Engineer: The target is a bacterial DUF1844 domain-containing protein, with this sequence: MSDETLPQIDFATFILSLSHSVLMHLGEAPDPETNRVEANLSLAKQNIDILGLLEEKTKGNLTGDEERLLAQVLFDLRMRYVERSKGAAK

The starting design is a 90-residue minibinder: QSSKSVEEIMVDEVKTPSFQKKNPEALREVRRAIRKILAGDDSDEVDDLLSYILSNPVLKPIFFFEVLVAAREGGEEAAERIRRRVARRR

Structure prediction before any mutation:
């Protein structure tokens, strides 16, 4: 079979890839293709909401490690979003 | 809830034995690209390798995670060199 390139841990990598996109949109990581830092809080919120949707839709279907990872990621990103929203309003 | 940041979670994930066992070829290719970049290799071979990595949905996020590892181990200057090389590839 030609599917050896898709290991079963793809969920963790997928979640962390989305999390990286949130960091970029929060202005906390550079875009690796342009090497620029550019915040867009609307896009950060949208990607956080996508992660929240994934948590809801995967309920009961994640390993313990996957569940903890997704919860940790959402907690951190939501906290950062709130802090960035306070800074932007000033 | 853990006090780990998303960046810490990403770095820790790529270093786990489980992740490395499931992604040995991907890690080898990504680490080879990073090693060549940090050695100053500006060849077409590196451009081709980067294009392959960045077009692959499994390799691309692993590459970005390994750039974070480079920042933690070699300082932000190392990560910036990698990002500049990616931005300037032909």
């Amino acid at each position: 079979m030609s599917d050896e390139t898709l290991p079963q841990i793809d969920f963790a990598t997928f979640i962390l890839s989305l999390s990286h996109s949130v960091l970029m949109h929060l202005g906390e990581a550079p875009d690796p293709e342009t090497n620029r830092v550019e915040a867009n809080l609307s896009l950060a919120k949208q990607n956080i909401d996508i992660l929240g949707l994934l948590e809801e839709k995967t309920k009961g279907n994640l390993t313990g490690d996957e569940e903890r990872l997704l919860a940790q990621v959402l907690f951190d990103l939501r906290m950062r979003y709130v802090e960035r929203s306070k800074g932007a309003a000033k | 809830q853990s006090s780990k940041s998303v960046e810490e979670i990403m770095v820790d994930e790529v270093k786990t034995p489980s992740f490395q066992k499931k992604n040995p070829e991907a890690l080898r290719e990504v680490r080879r690209a990073i090693r060549k970049i940090l050695a100053g290799d500006d060849s077409d071979e590196v451009d081709d390798l980067l294009s392959y990595i960045l077009s692959n949905p499994v390799l691309k996020p692993i590459f970005f995670f390994e750039v974070l590892v480079a920042a933690r181990e070699g300082g932000e200057e190392a990560a910036e060199r990698i990002r500049r090389r990616v931005a300037r590839r032909r």

How does it sit?

Analyst: All structures and binding effects here are computed predictions, not laboratory measurements. Binder helix 1 lays V6, I9 and M10 against a largely hydrophobic surface including target L16, L69, V73 and L77. From helix 5, P61, F64 and F65 cover target T13, L16, S17, H20 and P32. Helix 6 reaches the target loop spanning P30 to N35.

Engineer: What do N23Y, in a binder loop, and R84E, in helix 6, do?

Analyst: They bring a predicted gain and make the new running best. N23 only grazes target P7, whereas tyrosine rests against it and hydrogen-bonds to target D10 and T13. E84 adds a hydrogen bond to target N35. Either change could contribute.

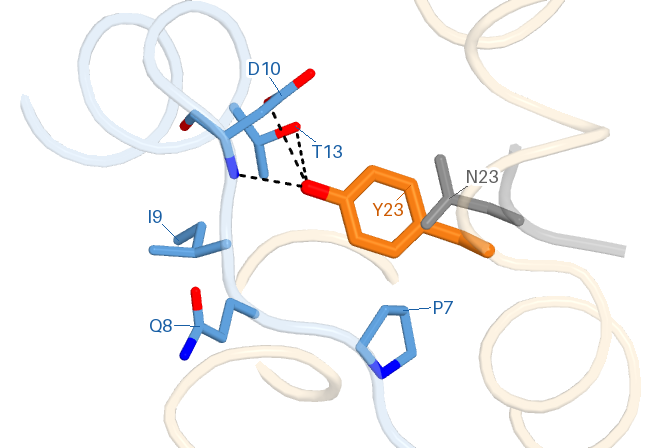
N23Y beside target P7, D10 and T13, with the old side chain gray, the new one orange and target residues blue. Each close-up shows one of several predicted models, with close polar atoms joined by dashes; only those that persist from model to model count as bonds in the text.

Engineer: And S5E, just before helix 1, with E13P inside it?

Analyst: A large predicted loss, so neither stays. S5 lies near target D76 and R80, and E13 touches target L16, but the variant cannot be placed reliably. Proline may disrupt the helix.

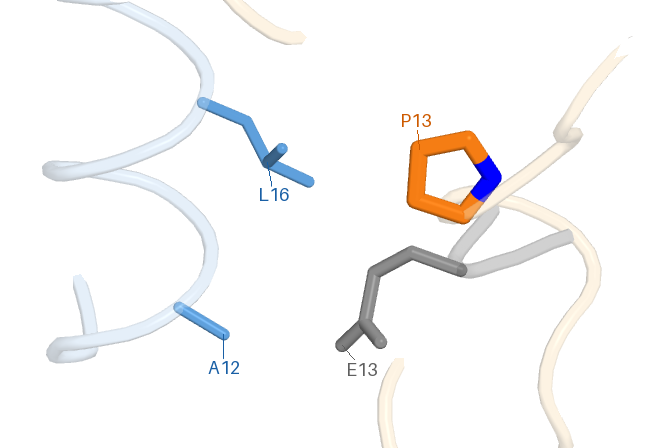
E13P laid onto the earlier design's pose, near target A12 and L16.

Engineer: How about K4M, L54E and E84G?

Analyst: Predicted binding is about level, and the running best stands. Position 4 remains peripheral. In helix 4, E54 puts a like charge beside target E33, whose salt bridge with binder K60 disappears, and G84 loses the hydrogen bond to target N35. The contacts don't explain why this costs so little.

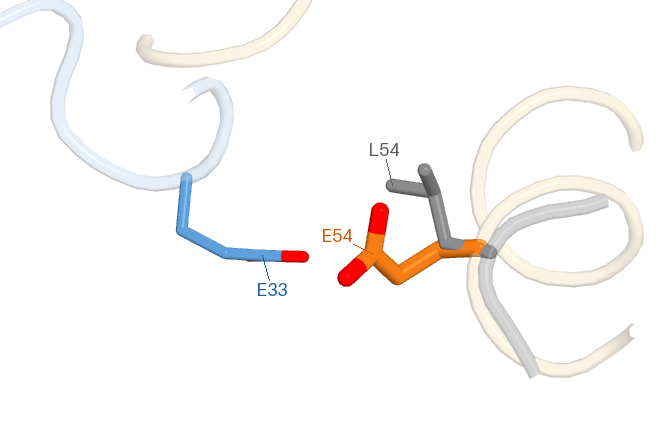
L54E beside target E33.

Engineer: What follows from E7D, E25Y and P57E?

Analyst: That design is far less likely to bind, by the model, and is dropped. In helix 1, the shorter D7 keeps the salt bridge to target R80 but no longer reaches target L23. Y25 meets target P7 while binder Y23 loses that contact, and position 57 still just brushes target I9. Either piece of lost packing could matter.

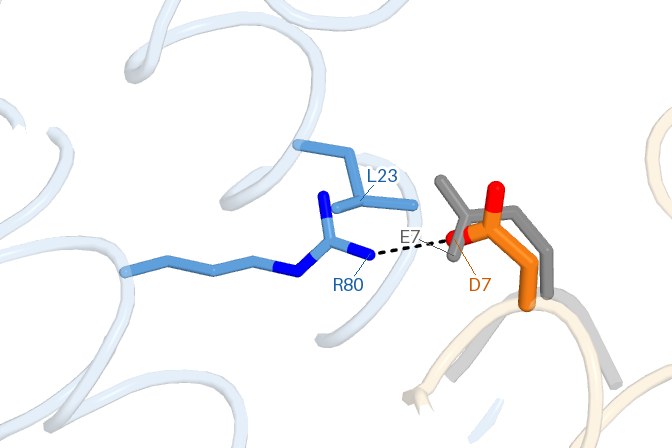
E7D with target L23 and R80.

Engineer: Suppose E7D comes with E25F and K60E instead?

Analyst: Again the predicted loss is large, and nothing is kept. D7 gives up target L23, F25 finds no stable partner, and reversing the charge at binder position 60 removes the salt bridge to target E33. E7D is common to both steps, though neither isolates it.

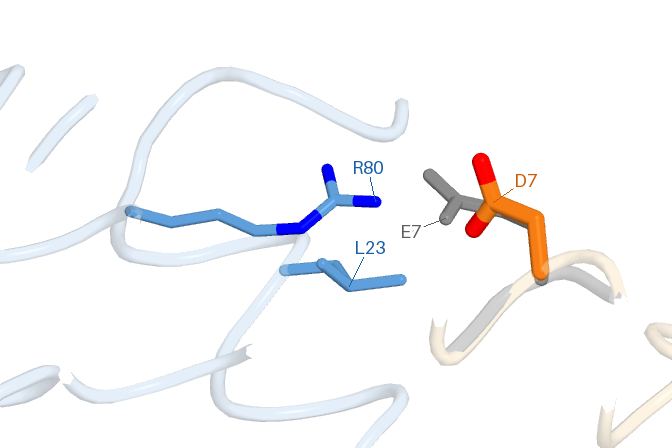
E7D in this variant, near target L23 and R80.

Engineer: What about F64L in helix 5 and R89K in helix 6?

Analyst: The pair is discarded after a large predicted loss. In the running best, F64 lies against target H20 and P32, and R89 pairs with target E33. The variant has no dependable pose, so it is unclear whether the missing ring or the shorter basic side chain matters more.

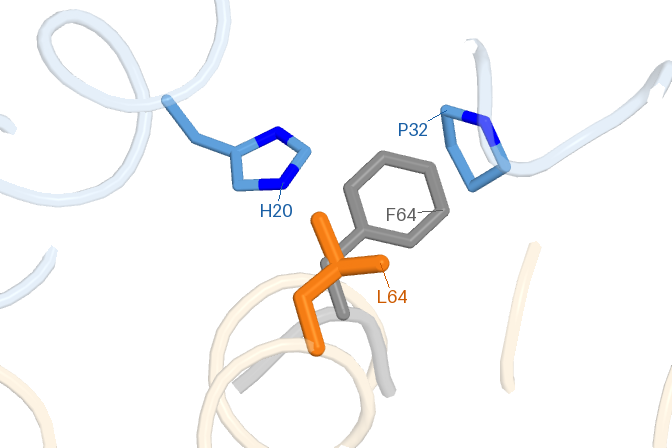
F64L with target H20 and P32.

Engineer: And P61S alone, in helix 5?

Analyst: It makes no real predicted difference and isn't adopted. Serine loosens proline's contact with target T13 and S17, while small contacts appear elsewhere, including binder V58 with target P7. Proline seems dispensable here.

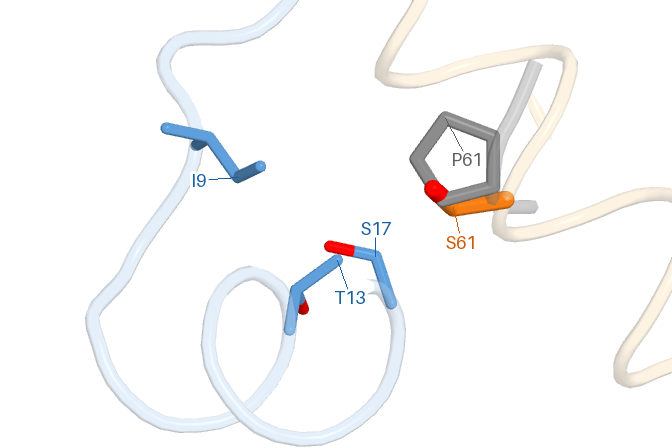
P61S near target I9, T13 and S17.

Engineer: What does I9G do in helix 1?

Analyst: It makes the design much less likely to bind, by the model, so isoleucine stays. That side chain sits against target L69 and Q72, and without it no trustworthy pose emerges. Glycine probably costs both packing and helix stability.

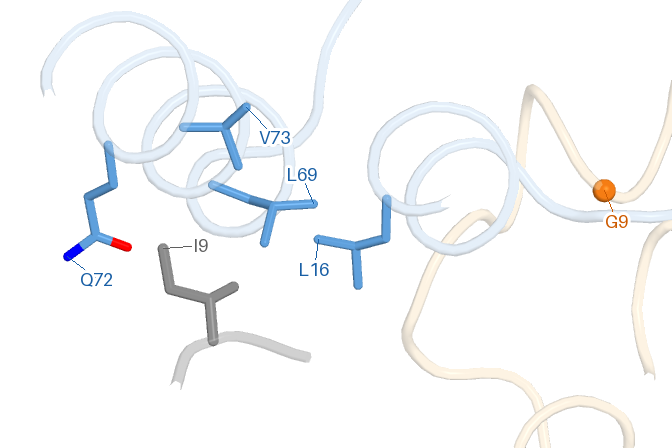
I9G laid onto the earlier design's pose, among target L16, L69, Q72 and V73.

Engineer: How does Y23M fare?

Analyst: It gives a large predicted loss and is rejected. Methionine has neither a ring to lay on target P7 nor a hydroxyl for target D10 and T13, and the binder's placement becomes uncertain. This single change suggests that Y23 is an anchor.

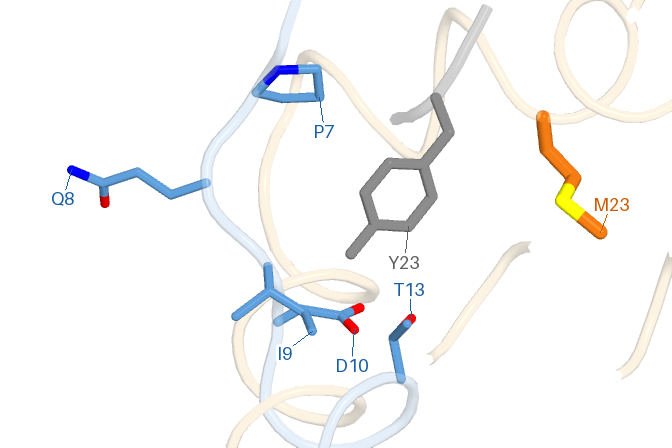
Y23M laid onto the earlier design's pose, beside target P7, D10 and T13.

Engineer: Take K22S in helix 2 with F65H in helix 5.

Analyst: Both are dropped, with a large predicted loss. Beforehand, K22 leans on target D10, and F65 on target L16 and S17. Afterwards, the model cannot settle on a pose. A more polar ring may suit that leucine poorly, but shortening the lysine could also be responsible.

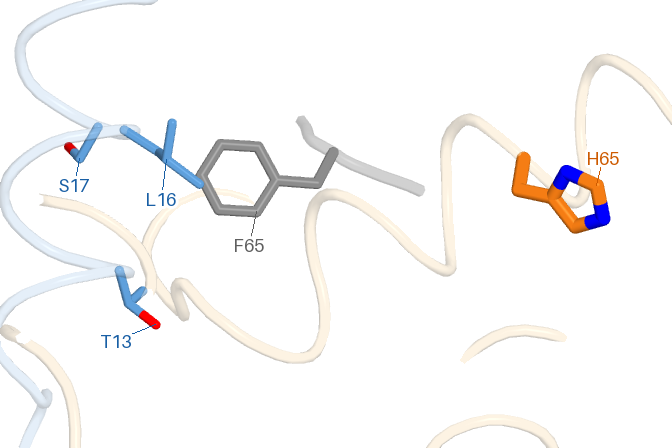
F65H laid onto the earlier design's pose, near target T13, L16 and S17.

Engineer: What if R83E reverses a charge in helix 6?

Analyst: The prediction hardly moves, and R83 remains. Glutamate still touches target P30, although target N35 loses its hydrogen bonds to binder positions 83 and 80. Those bonds appear to contribute little.

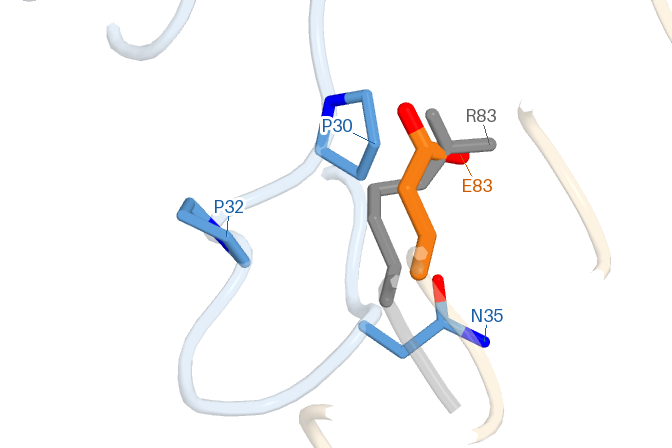
R83E with target P30, P32 and N35.

Engineer: And Y23W?

Analyst: A predicted loss, so tyrosine is retained. Tryptophan lies against target P7 and D10 but makes none of the hydrogen bonds to target D10 and T13. An aromatic ring alone seems insufficient at this polar site.

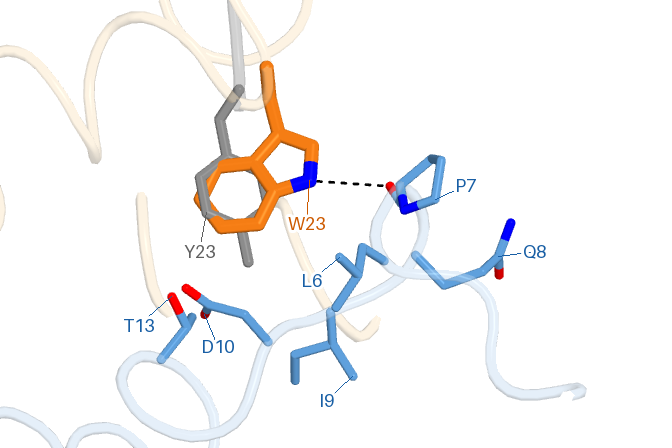
Y23W beside target L6, P7, D10 and T13.

Engineer: What comes of Y23N, Y52R and P61I together?

Analyst: The design is less likely to bind, by the model, and the running best holds. Asparagine hydrogen-bonds to the backbone of target Q8 in place of tyrosine's bonds to target D10 and T13. R52 loses a faint contact with target L6, and I61 keeps target S17 but not T13. Losing tyrosine is a plausible cause, given the other changes at that position.

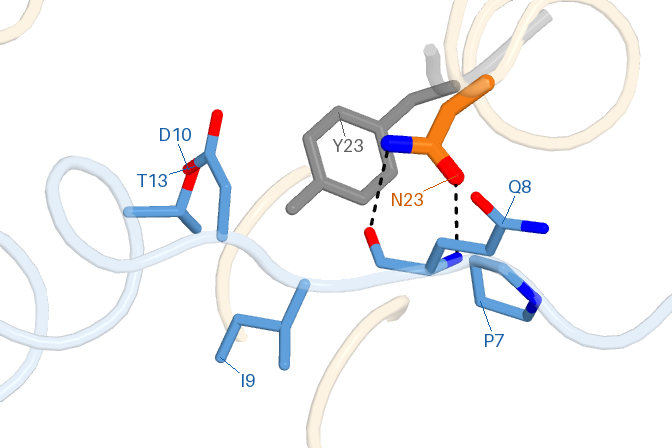
Y23N near target P7, Q8, D10 and T13.

Engineer: How about E13D, E25D and R83V?

Analyst: The predicted loss is large, and none carries forward. In the running best, E13 touches target L16, R83 meets target P30 and N35, and E25 has no lasting contact. The variant lacks a reliable pose, so contacts can't assign blame, though all three replacements generally favor helices less.

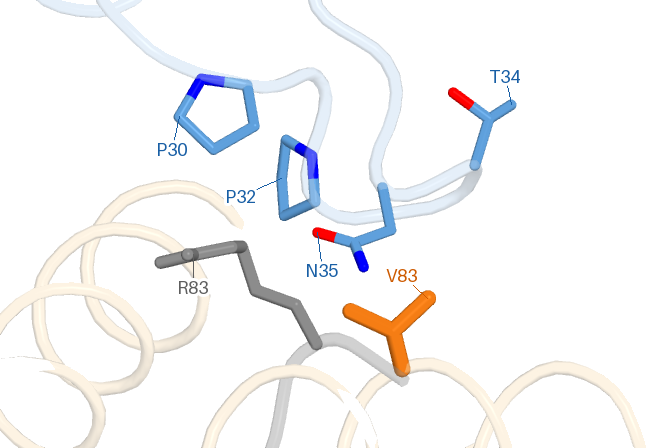
R83V laid onto the earlier design's pose, near target P30, P32, T34 and N35.

Engineer: What does E7I do by itself?

Analyst: Predicted binding is essentially unchanged, and E7 stays. Isoleucine keeps target L23, shedding both the salt bridge to target R80 and the like charge beside target D76. Since the aspartate variants keep the bridge but lose the leucine, packing may matter more than charge here.

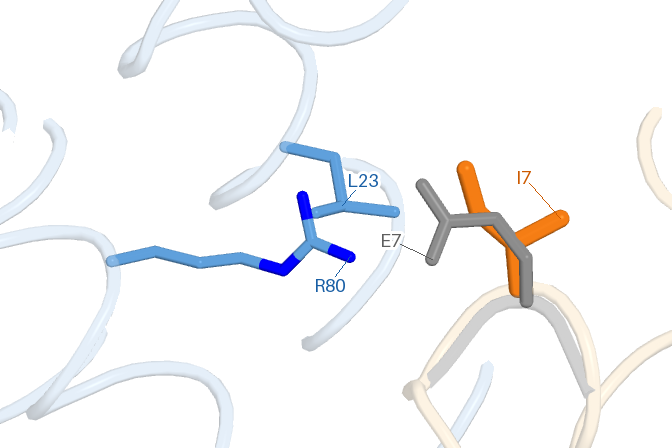
E7I with target L23 and R80.

Engineer: And K22R, in helix 2?

Analyst: This design is more likely to bind, by the model, and becomes the running best. Arginine preserves lysine's contact with target D10 and adds a salt bridge to it. Its broad charged tip probably meets the carboxylate more easily.

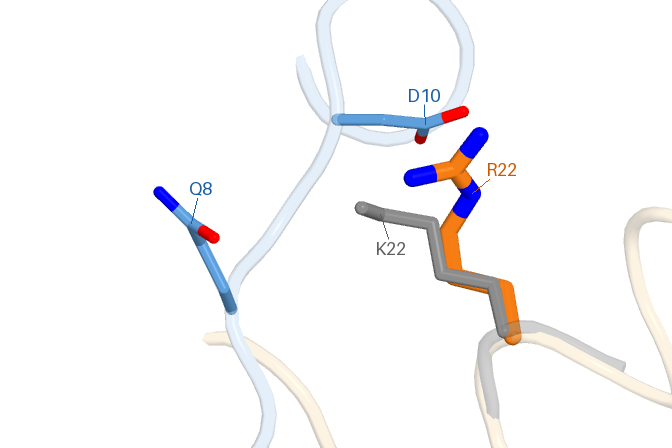
K22R beside target Q8 and D10.

Engineer: What happens with E13Y, P61I and V86A?

Analyst: A predicted gain, and all three join the running best. In helix 1, tyrosine removes a negative charge near target D10, hydrogen-bonds to target D10 and T13, and nestles against target A12, T13 and L16. I61 still touches target S17, and A86 remains marginal. Elsewhere, binder F63 gains target P32, and F64 gains target M24 and E33. Y13 looks the likeliest contributor, but this step doesn't isolate it.

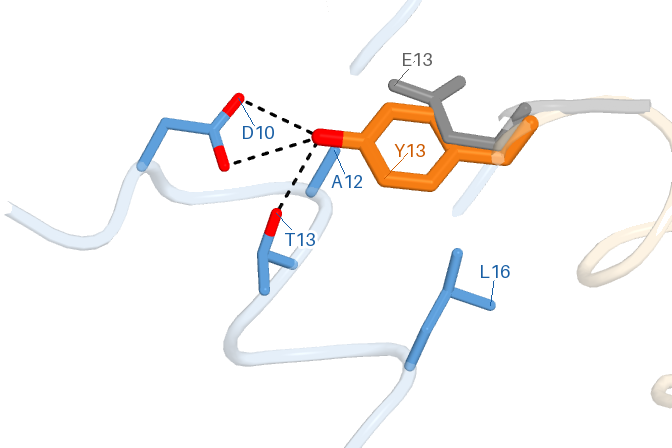
E13Y among target D10, A12, T13 and L16.

Engineer: How does F63M, in helix 5, compare?

Analyst: It is a large predicted loss, so F63 stays. Methionine loses the ring's contact with target P32. Its neighbors suffer too: F64 leaves target M24, and F65 leaves target T13 and S17. The ring may help seat this whole stretch of helix.

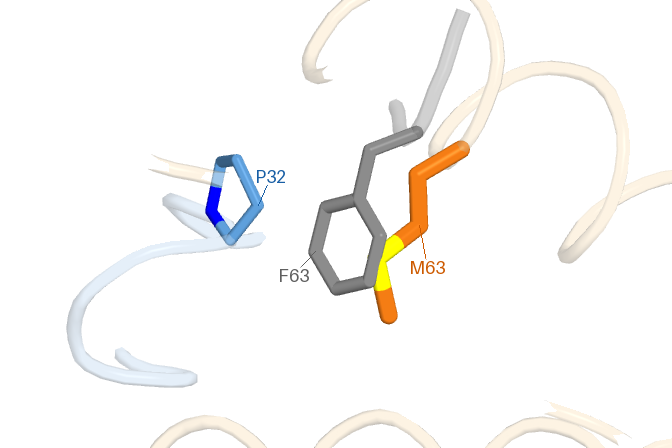
F63M beside target P32.

Engineer: And K4S, F64L and E80M?

Analyst: By the model, that variant is less likely to bind, and it is set aside. Leucine keeps target H20 and P32 but misses target M24 and E33. M80 loses the hydrogen bond to target N35, while position 4 still only skims target D76. Reduced coverage at position 64 fits both F64L steps, though other changes accompany each.

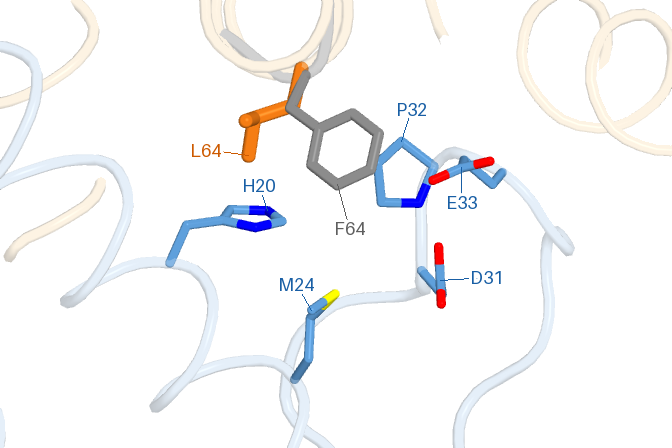
F64L among target H20, M24, P32 and E33.

Engineer: Which design is best overall?

Analyst: The one carrying E13Y, K22R, N23Y, P61I, R84E and V86A, a large predicted gain over the start, with a confidently modelled interface: QSSKSVEEIMVDYVKTPSFQKRYPEALREVRRAIRKILAGDDSDEVDDLLSYILSNPVLKIIFFFEVLVAAREGGEEAAERIRERAARRR

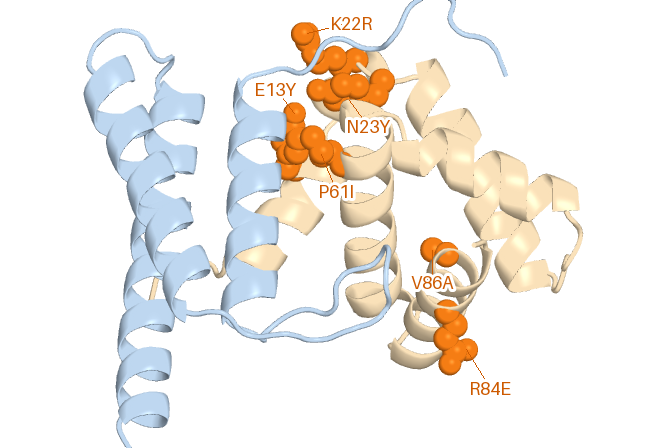
The final complex, with the target pale blue, the binder pale orange and side chains that differ from the start as orange spheres.

Engineer: So what does this target want from a binder?

Analyst: The predictions favor hydrophobic packing bordered by hydrogen bonds. Tyrosines at binder positions 13 and 23 engage target D10 and T13. Arginine suits position 22, where in the final design it rests on target D10 and hydrogen-bonds to the backbone of target Q8. Binder V6, I9 and M10 supply nonpolar side chains against the target's helices, while phenylalanines at 63, 64 and 65 span target L16, H20, M24 and P32. Binder position 7 seems to need enough reach for target L23, whereas 61 and 83 tolerate some variety.

The predictions disfavor replacing binder Y23 or F63, or putting glycine at position 9. Less certainly, because those changes come in groups, they also argue against proline in helix 1, aspartate at position 7, and smaller or more polar side chains at 64 and 65.